User: The target is a bacterial cysteine methyltransferase: MTTRKEATAACLDFGLCYEDYPFHDVNWTVMRHNGTGKTFALIYEHRGNMCINLKLPPQKCAWLQQNYAQITPGYHMNKRHWVTVILDGTLPDEFIVSLIGESYDLTNK

The starting nanobody, numbered sequentially along its chain, is: EVQLVESGGGLVQAGGSLRLSCVASGITISGSTTAWYRQPPGNERDWVATIYRSITVYADSVKGRFTVSRDNAKNTLYLQMNSLEPEDTATYYCWDAASDIWGQGTLVTVSS

Predicted complex (target, then binder):
């Protein structure tokens, strides 16, 4: 998974959600739950890589950042609760989808 | 009341096996992302495995030795642990993403 199209499609596959462009800078695709409008993913290009920001438990945020070079503190987000996943093609698609699913479920309230 | 209750921990010899259970009540785990974590003595809580629908993912240190599964009829999450090593000694917790609830944990001690 390396492109905006792939990441957006993976998020939309969870259902009952939509992509939004709330900023003047259309580089930022914001994935939101229907009804509540809560954000569960942000997809953007940064320094030549597609990135996705996801909300996770603080314990998992800390663990992932220590164990994966491609996972960093959430860019422009609360860094205790959000990570940035760099979509450089090195992480398995199933692993990325599992993280999206966690963020989706955690924010679906 | 929402609860997750882990069981199946104990003392086991290296190379042995254990199966942990996490029984959920007050929520239905089949529609949620659920996970196992572990906290080694004196350390932080580490991610072990996650299940979402038919997708299972594992930390590299347990891949091939541990299997996460779910019995939706029993509203129960399982962790089958094989080829146990002393480094697997920890308190094991289950977690449910939709409720953001943790269990109280079950202790696994692996002796050499």
């Amino acid at each position: 998974m390396t492109t905006r199209k792939e990441a957006t499609a993976a998020c939309l596959d969870f259902g009952l959600c939509y992509e939004d462009y709330p900023f003047h800078d259309v580089n930022w695709t914001v994935m939101r739950h229907n009804g509540t409008g809560k954000t569960f993913a942000l997809i953007y290009e940064h320094r030549g890589n597609m990135c996705i920001n996801l909300k996770l438990p603080p314990q998992k945020c800390a663990w992932l950042q220590q164990n994966y070079a491609q996972i960093t503190p959430g860019y422009h987000m609360n860094k205790r609760h959000w990570v940035t996943v760099i979509l450089d093609g090195t992480l398995p698609d199933e692993f990325i989808v599992s993280l999206i699913g966690e963020s989706y479920d955690l924010t679906n309230k | 009341e929402v609860q997750l209750v882990e069981s199946g921990g104990g003392l086991v010899q290296a190379g042995g096996s254990l199966r942990l259970s996490c029984v959920a009540s007050g929520i239905t785990i089949s529609g949620s992302t659920t996970a196992w974590y572990r906290q080694p003595p004196g350390n932080e809580r580490d991610w072990v495995a996650t299940i979402y629908r038919s997708i299972t993912v594992y930390a590299d240190s347990v891949k091939g030795r541990f299997t996460v599964s779910r019995d939706n009829a029993k509203n129960t999450l399982y962790l089958q642990m094989n080829s146990l090593e002393p480094e697997d000694t920890a308190t094991y917790y289950c977690w449910d993403a939709a409720s953001d609830i943790w269990g109280q944990g079950t202790l696994v001690t692996v002796s050499s």

Where do they meet?

Model: The site is mostly helical, including the target's Phe14, Lys60, Trp63 and the stretch from Glu94 to Leu106. The nanobody uses its three CDR loops and several framework residues. All structures are computed, and each effect on binding is a judgment from a model's scoring of the interface, not a measurement.

User: What do G31W, T33D and D100R do?

Model: The predicted effect is strongly negative, with no reliable pose. In the starting design, CDR1's Thr33 hydrogen-bonds to the target's Asp105 and Gly101 backbone. Aspartate there would face Asp105 and Glu102, so charge repulsion may contribute.

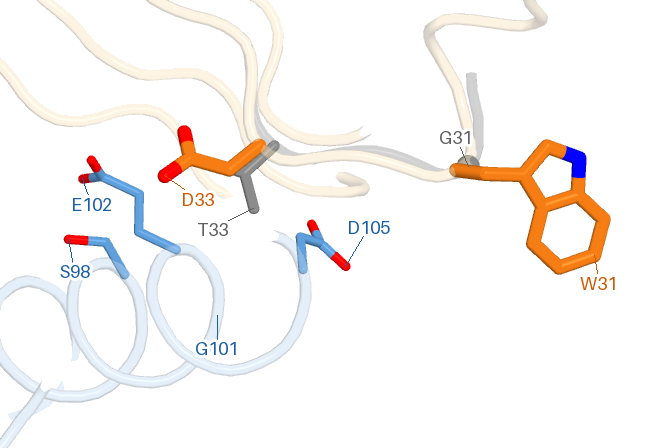
T33D and G31W overlaid on the earlier pose near target Glu102 and Asp105, with old side chains gray, new ones orange and target residues blue. The close-ups each come from a single predicted structure, whose polar contacts are dashed; the text goes by what most predictions agree on, which may be fewer bonds.

User: And S32A, V57L and W95I?

Model: This variant scores far below the start, and its placement is uncertain. CDR3's Trp95 originally rests against the target's Pro57 and Glu102, a span the smaller isoleucine may not cover.

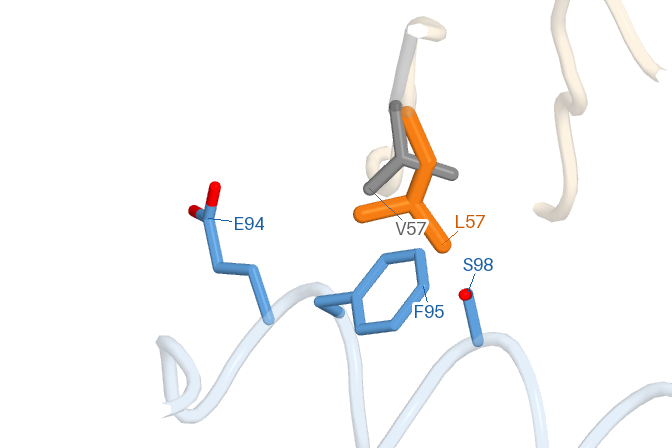
V57L overlaid on the earlier pose near target Phe95 and Ser98.

User: How about G31L, S32G and D100H?

Model: They are predicted to impair binding severely, leaving no dependable pose. Binder positions 31 and 32 only graze the target's Asp105, while CDR3's Asp100 lies against target Leu106. Moving a glycine could alter CDR1's shape.

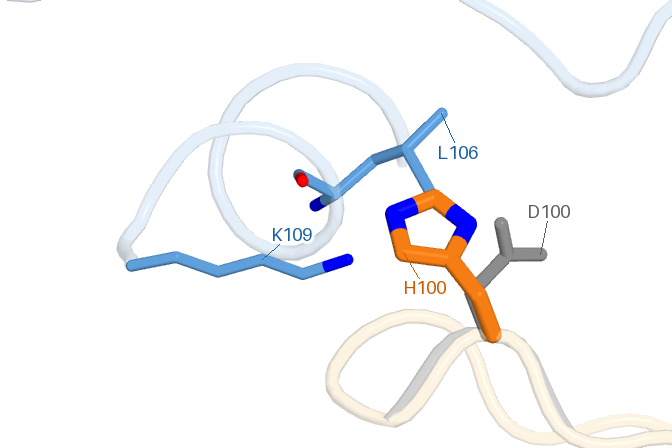
D100H overlaid on the earlier pose near target Leu106 and Lys109.

User: What follows from S32E, T33I and D100E?

Model: The modelled interface deteriorates sharply, and no convincing pose emerges. Isoleucine lacks the hydrogen-bonding hydroxyl of the binder's Thr33, and glutamate at 32 adds negative charge near the target's Asp105. Either could hurt.

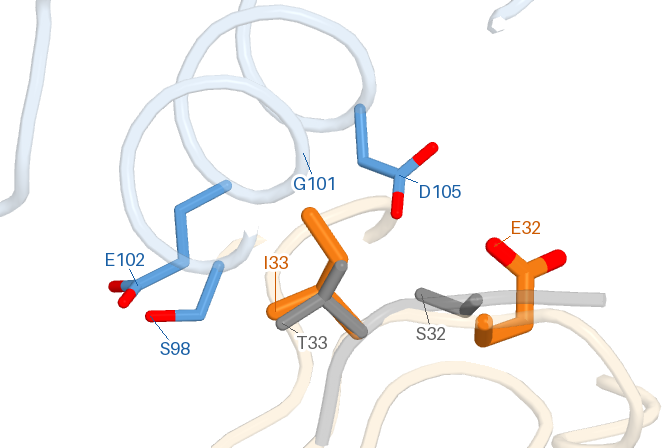
T33I and S32E overlaid on the earlier pose near target Glu102 and Asp105.

User: Take S32A, I55N and V57Y.

Model: The result is far inferior by the score, without a trustworthy pose. CDR2's Val57 sits against the target's Phe95 and Ser98, where tyrosine may be too bulky. Asparagine also puts a polar group near target Val97.

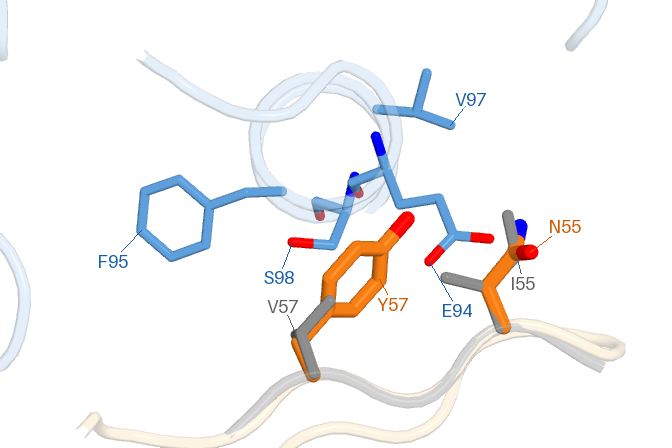
V57Y and I55N overlaid on the earlier pose near target Phe95 and Val97.

User: What about G31A, A59S and A97S?

Model: The predicted effect is heavily negative, and the pose is unresolved. The binder's Ala59 touches the target's Trp63, whose ring may prefer a methyl to a hydroxyl, but the contacts hardly explain so large a drop.

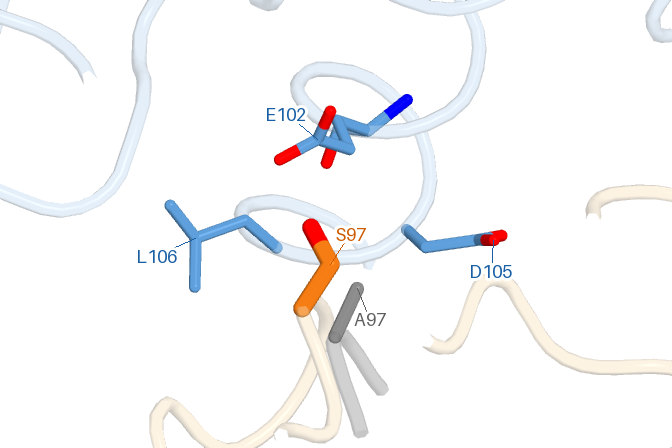
A97S overlaid on the earlier pose near target Glu102, Asp105 and Leu106.

User: And I55T, V57M and A59S?

Model: They score far below the running best, with no firm placement. These CDR2 positions face the target's Val97, Phe95 and Trp63 respectively. Two hydroxyls and a longer, flexible methionine may suit that nonpolar surface poorly.

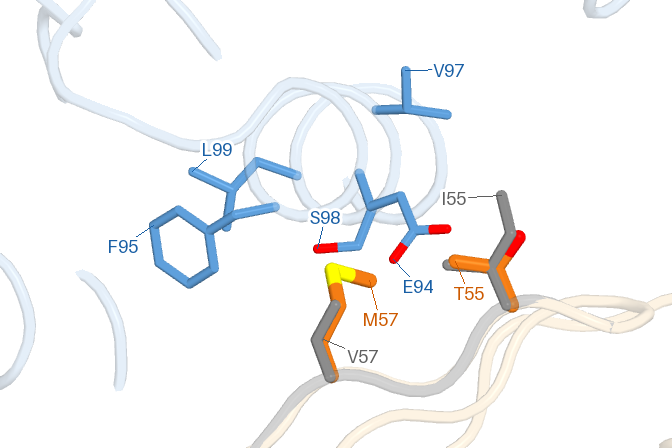
V57M and I55T overlaid on the earlier pose near target Phe95 and Val97.

User: How do T50Q, Y52L and V57L fare?

Model: The modelled interface deteriorates greatly. The binder's Gln50 keeps threonine's hydrogen bond to target Lys60 and adds bonds to Ser98 and Glu102, while binder Leu52 and Arg53 gain contacts. However, the framework's Trp47 loses target Phe95, Trp102 loses target Gln59, and Thr33 loses its bond to target Gly101. The longer side chains at 50 and 57 may unseat the framework.

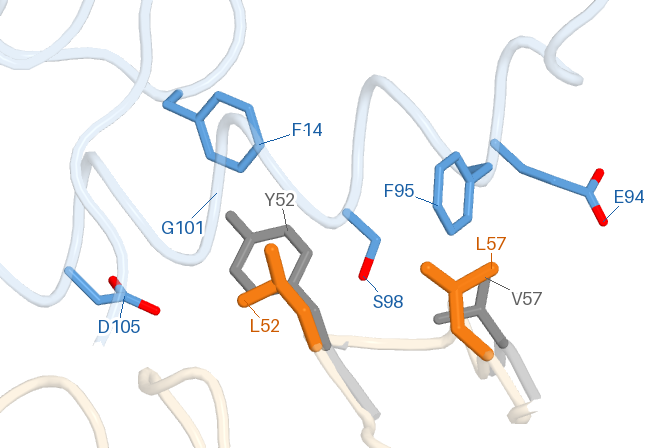
Y52L and V57L near target Phe14, Phe95 and Gly101.

User: What of G31N, S32V and Y52F?

Model: This set is predicted to impair binding badly. The binder's Phe52 keeps tyrosine's contact with target Phe14 and reaches Gly101. Binder Asn31 makes no lasting contact, and Thr33's bond to Gly101 disappears. These modest shifts leave the drop largely unexplained.

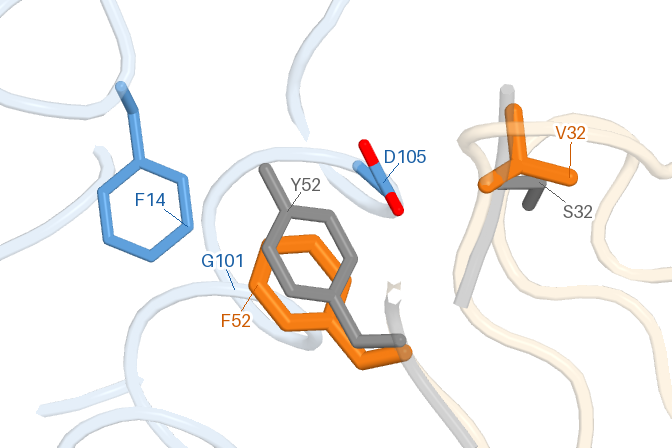
Y52F and S32V near target Phe14, Gly101 and Asp105.

User: And G31E, Y52R and D100T?

Model: The variant is much inferior by the score and has no credible pose. Arginine puts a charge where the binder's Tyr52 meets the target's nonpolar Phe14, and Glu31 may repel target Asp105.

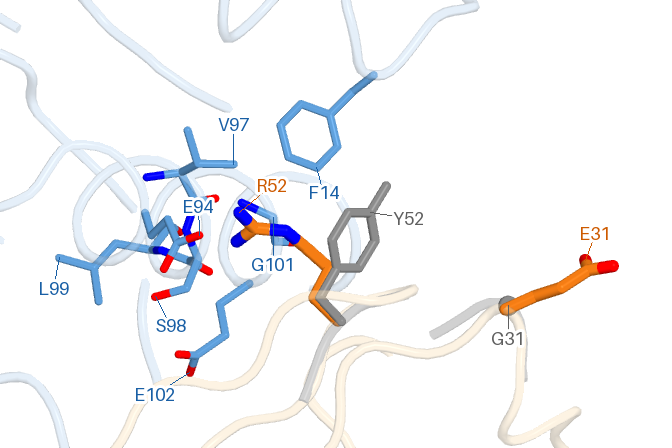
Y52R and G31E overlaid on the earlier pose near target Phe14 and Glu102.

User: What happens with S32Y, Y52L and A98S?

Model: The predicted effect is positive, and all three carry forward into the running best. The binder's Tyr32 now leans on target Asp105, and Leu52 touches target Phe14, Ser98 and Gly101. Binder Arg53 gains packing and a backbone hydrogen bond with Phe14, perhaps offsetting Thr33's lost bond to Gly101. The binder's Ser98 stays peripheral. Y52L also appears in a poorly scoring set, so context seems to matter.

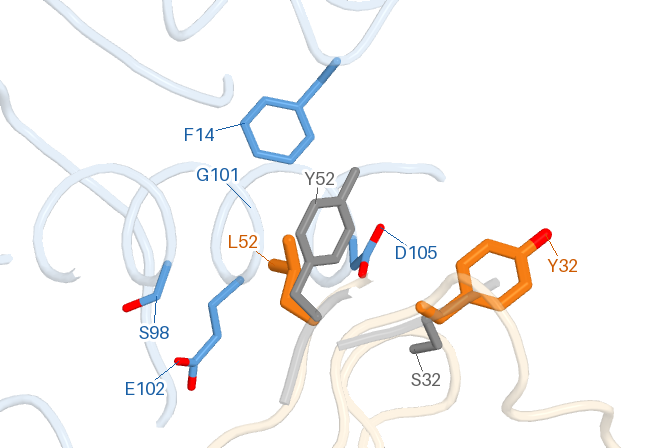
Y52L and S32Y near target Phe14, Gly101 and Asp105.

User: From there, what do L52W, I55S and S99K do?

Model: They score far below the new running best, and the pose becomes unreliable. Tryptophan may crowd the space around binder Leu52, serine probably forfeits Ile55's packing against target Glu94 and Val97, and Lys99 could repel target Lys109.

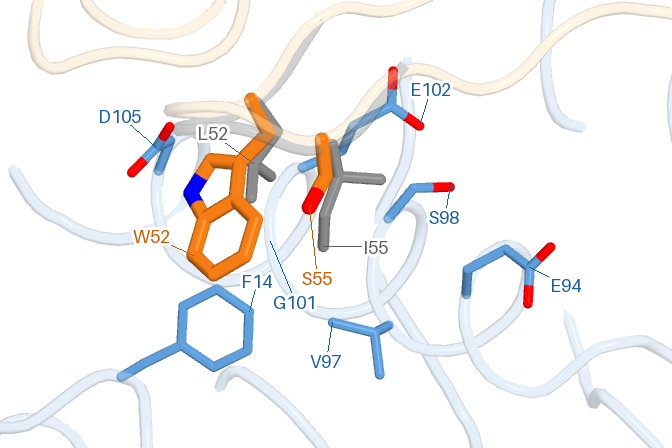
L52W and I55S near target Phe14, Glu94 and Val97.

User: How about Y32H, V57W and S98N?

Model: The modelled interface deteriorates severely, with no settled pose. Tryptophan may not fit where the binder's Val57 meets target Phe95, and histidine could weaken Tyr32's contact with target Asp105.

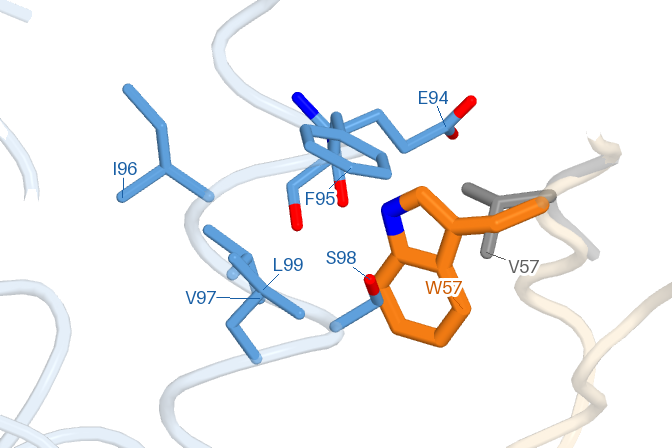
V57W overlaid on the earlier pose near target Phe95 and Ser98.

User: And I55H, V57Y and D100V?

Model: The predicted effect is strongly negative, and placement is doubtful. Two rings replace branched CDR2 side chains against the target's Glu94 to Ser98 stretch, again suggesting crowding, though the change facing target Leu106 may contribute.

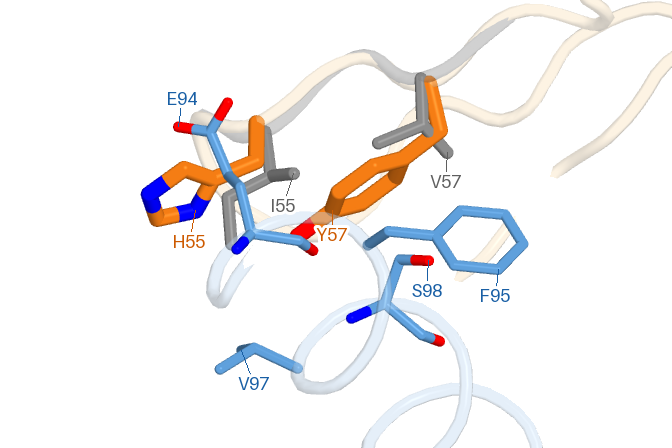
V57Y and I55H overlaid on the earlier pose near target Phe95 and Val97.

User: What about T33H, R53I and A97L?

Model: They are predicted to impair binding greatly, and no clear pose forms. They replace binder Thr33, bonded to target Asp105, and Arg53, bonded to target Phe14. Leucine also adds bulk beside the target helix.

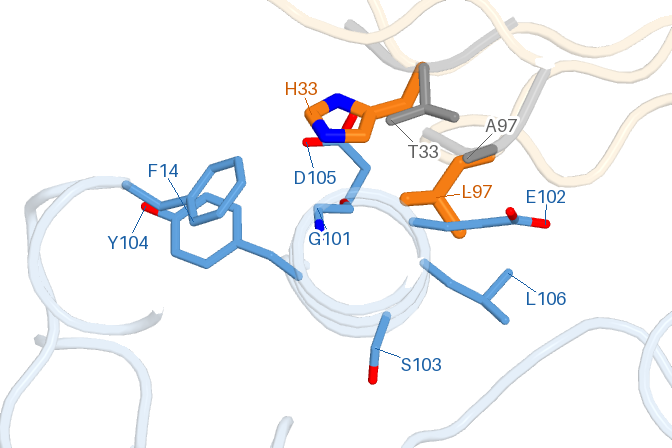
T33H and A97L overlaid on the earlier pose near target Glu102, Asp105 and Leu106.

User: Take W95R, A97Y and D100W.

Model: This design scores far below the running best and lacks a secure pose. CDR3 gives up Trp95's flat ring against target Pro57 and Glu102, and gains two large rings that may crowd target Leu106.

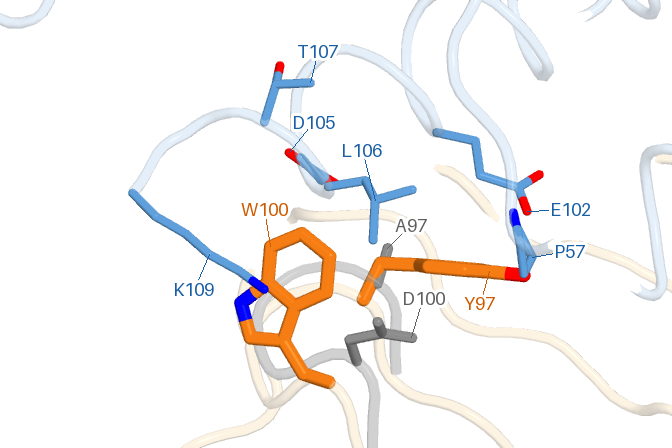
A97Y and D100W overlaid on the earlier pose near target Leu106 and Lys109.

User: What comes of T28D, Y32S and T34Q?

Model: The variant is superior by the score and becomes the running best, keeping all three. Binder positions 28 and 34 make no persistent target contact before or after, and the restored Ser32 only brushes target Asp105. Contacts do not explain the gain, which might reflect CDR1's shape.

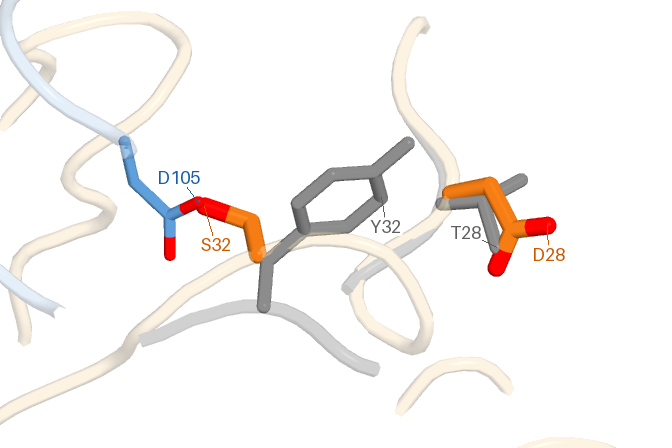
Y32S and T28D, with target Asp105.

User: And I55A, W95Y and S99P?

Model: The modelled interface deteriorates, and the pose changes. The binder's Ala55 loses target Glu94 and Val97, and Pro99 no longer grazes target Lys109. Binder Tyr95 meets target Lys60 instead of Pro57, Glu102 and Leu106, so the smaller side chains may hold the original orientation less well.

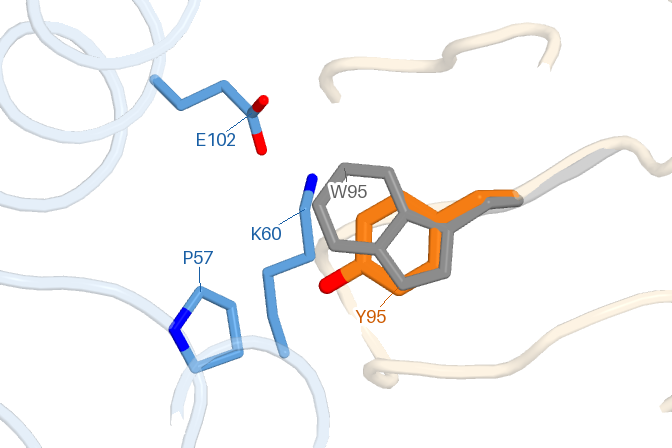
W95Y near target Pro57, Lys60 and Glu102, with the old binder overlaid on the new pose.

User: Which design is best overall?

Model: The one from round 17, which scores far above the start and has a confidently predicted interface. It carries T28D, T34Q, Y52L and A98S: EVQLVESGGGLVQAGGSLRLSCVASGIDISGSTQAWYRQPPGNERDWVATILRSITVYADSVKGRFTVSRDNAKNTLYLQMNSLEPEDTATYYCWDASSDIWGQGTLVTVSS

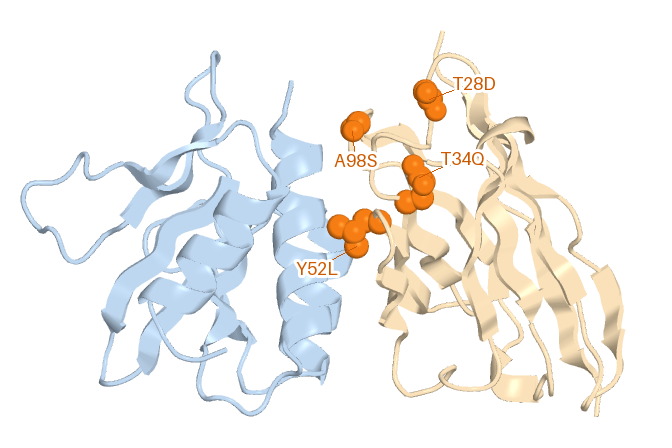
The final complex, with the target pale blue, the binder pale orange and side chains differing from the start as orange spheres.

User: What does this target want from a binder?

Model: Every round combines substitutions, so individual preferences are inferences. The predictions favor a small hydroxyl-bearing side chain at binder position 33 for target Asp105, and another at 50 for target Lys60. Around target Phe14, they favor binder Leu52 with Arg53. Compact nonpolar Ile55, Val57 and Ala59 suit the target's Val97, Phe95 and Trp63.

They also favor keeping binder Trp95 across target Pro57, Glu102 and Leu106, with Asp100 beside Leu106. The framework's Tyr37, Asp46, Trp47 and Trp102 cover the region around target Gln59, Lys60 and Trp63.

Designs score worse when they enlarge binder position 57, make 55 polar or small, or replace Gly31, Thr33, Trp95 or Asp100. Extra hydrogen bonds bring no predicted benefit in the variant that also loses framework packing.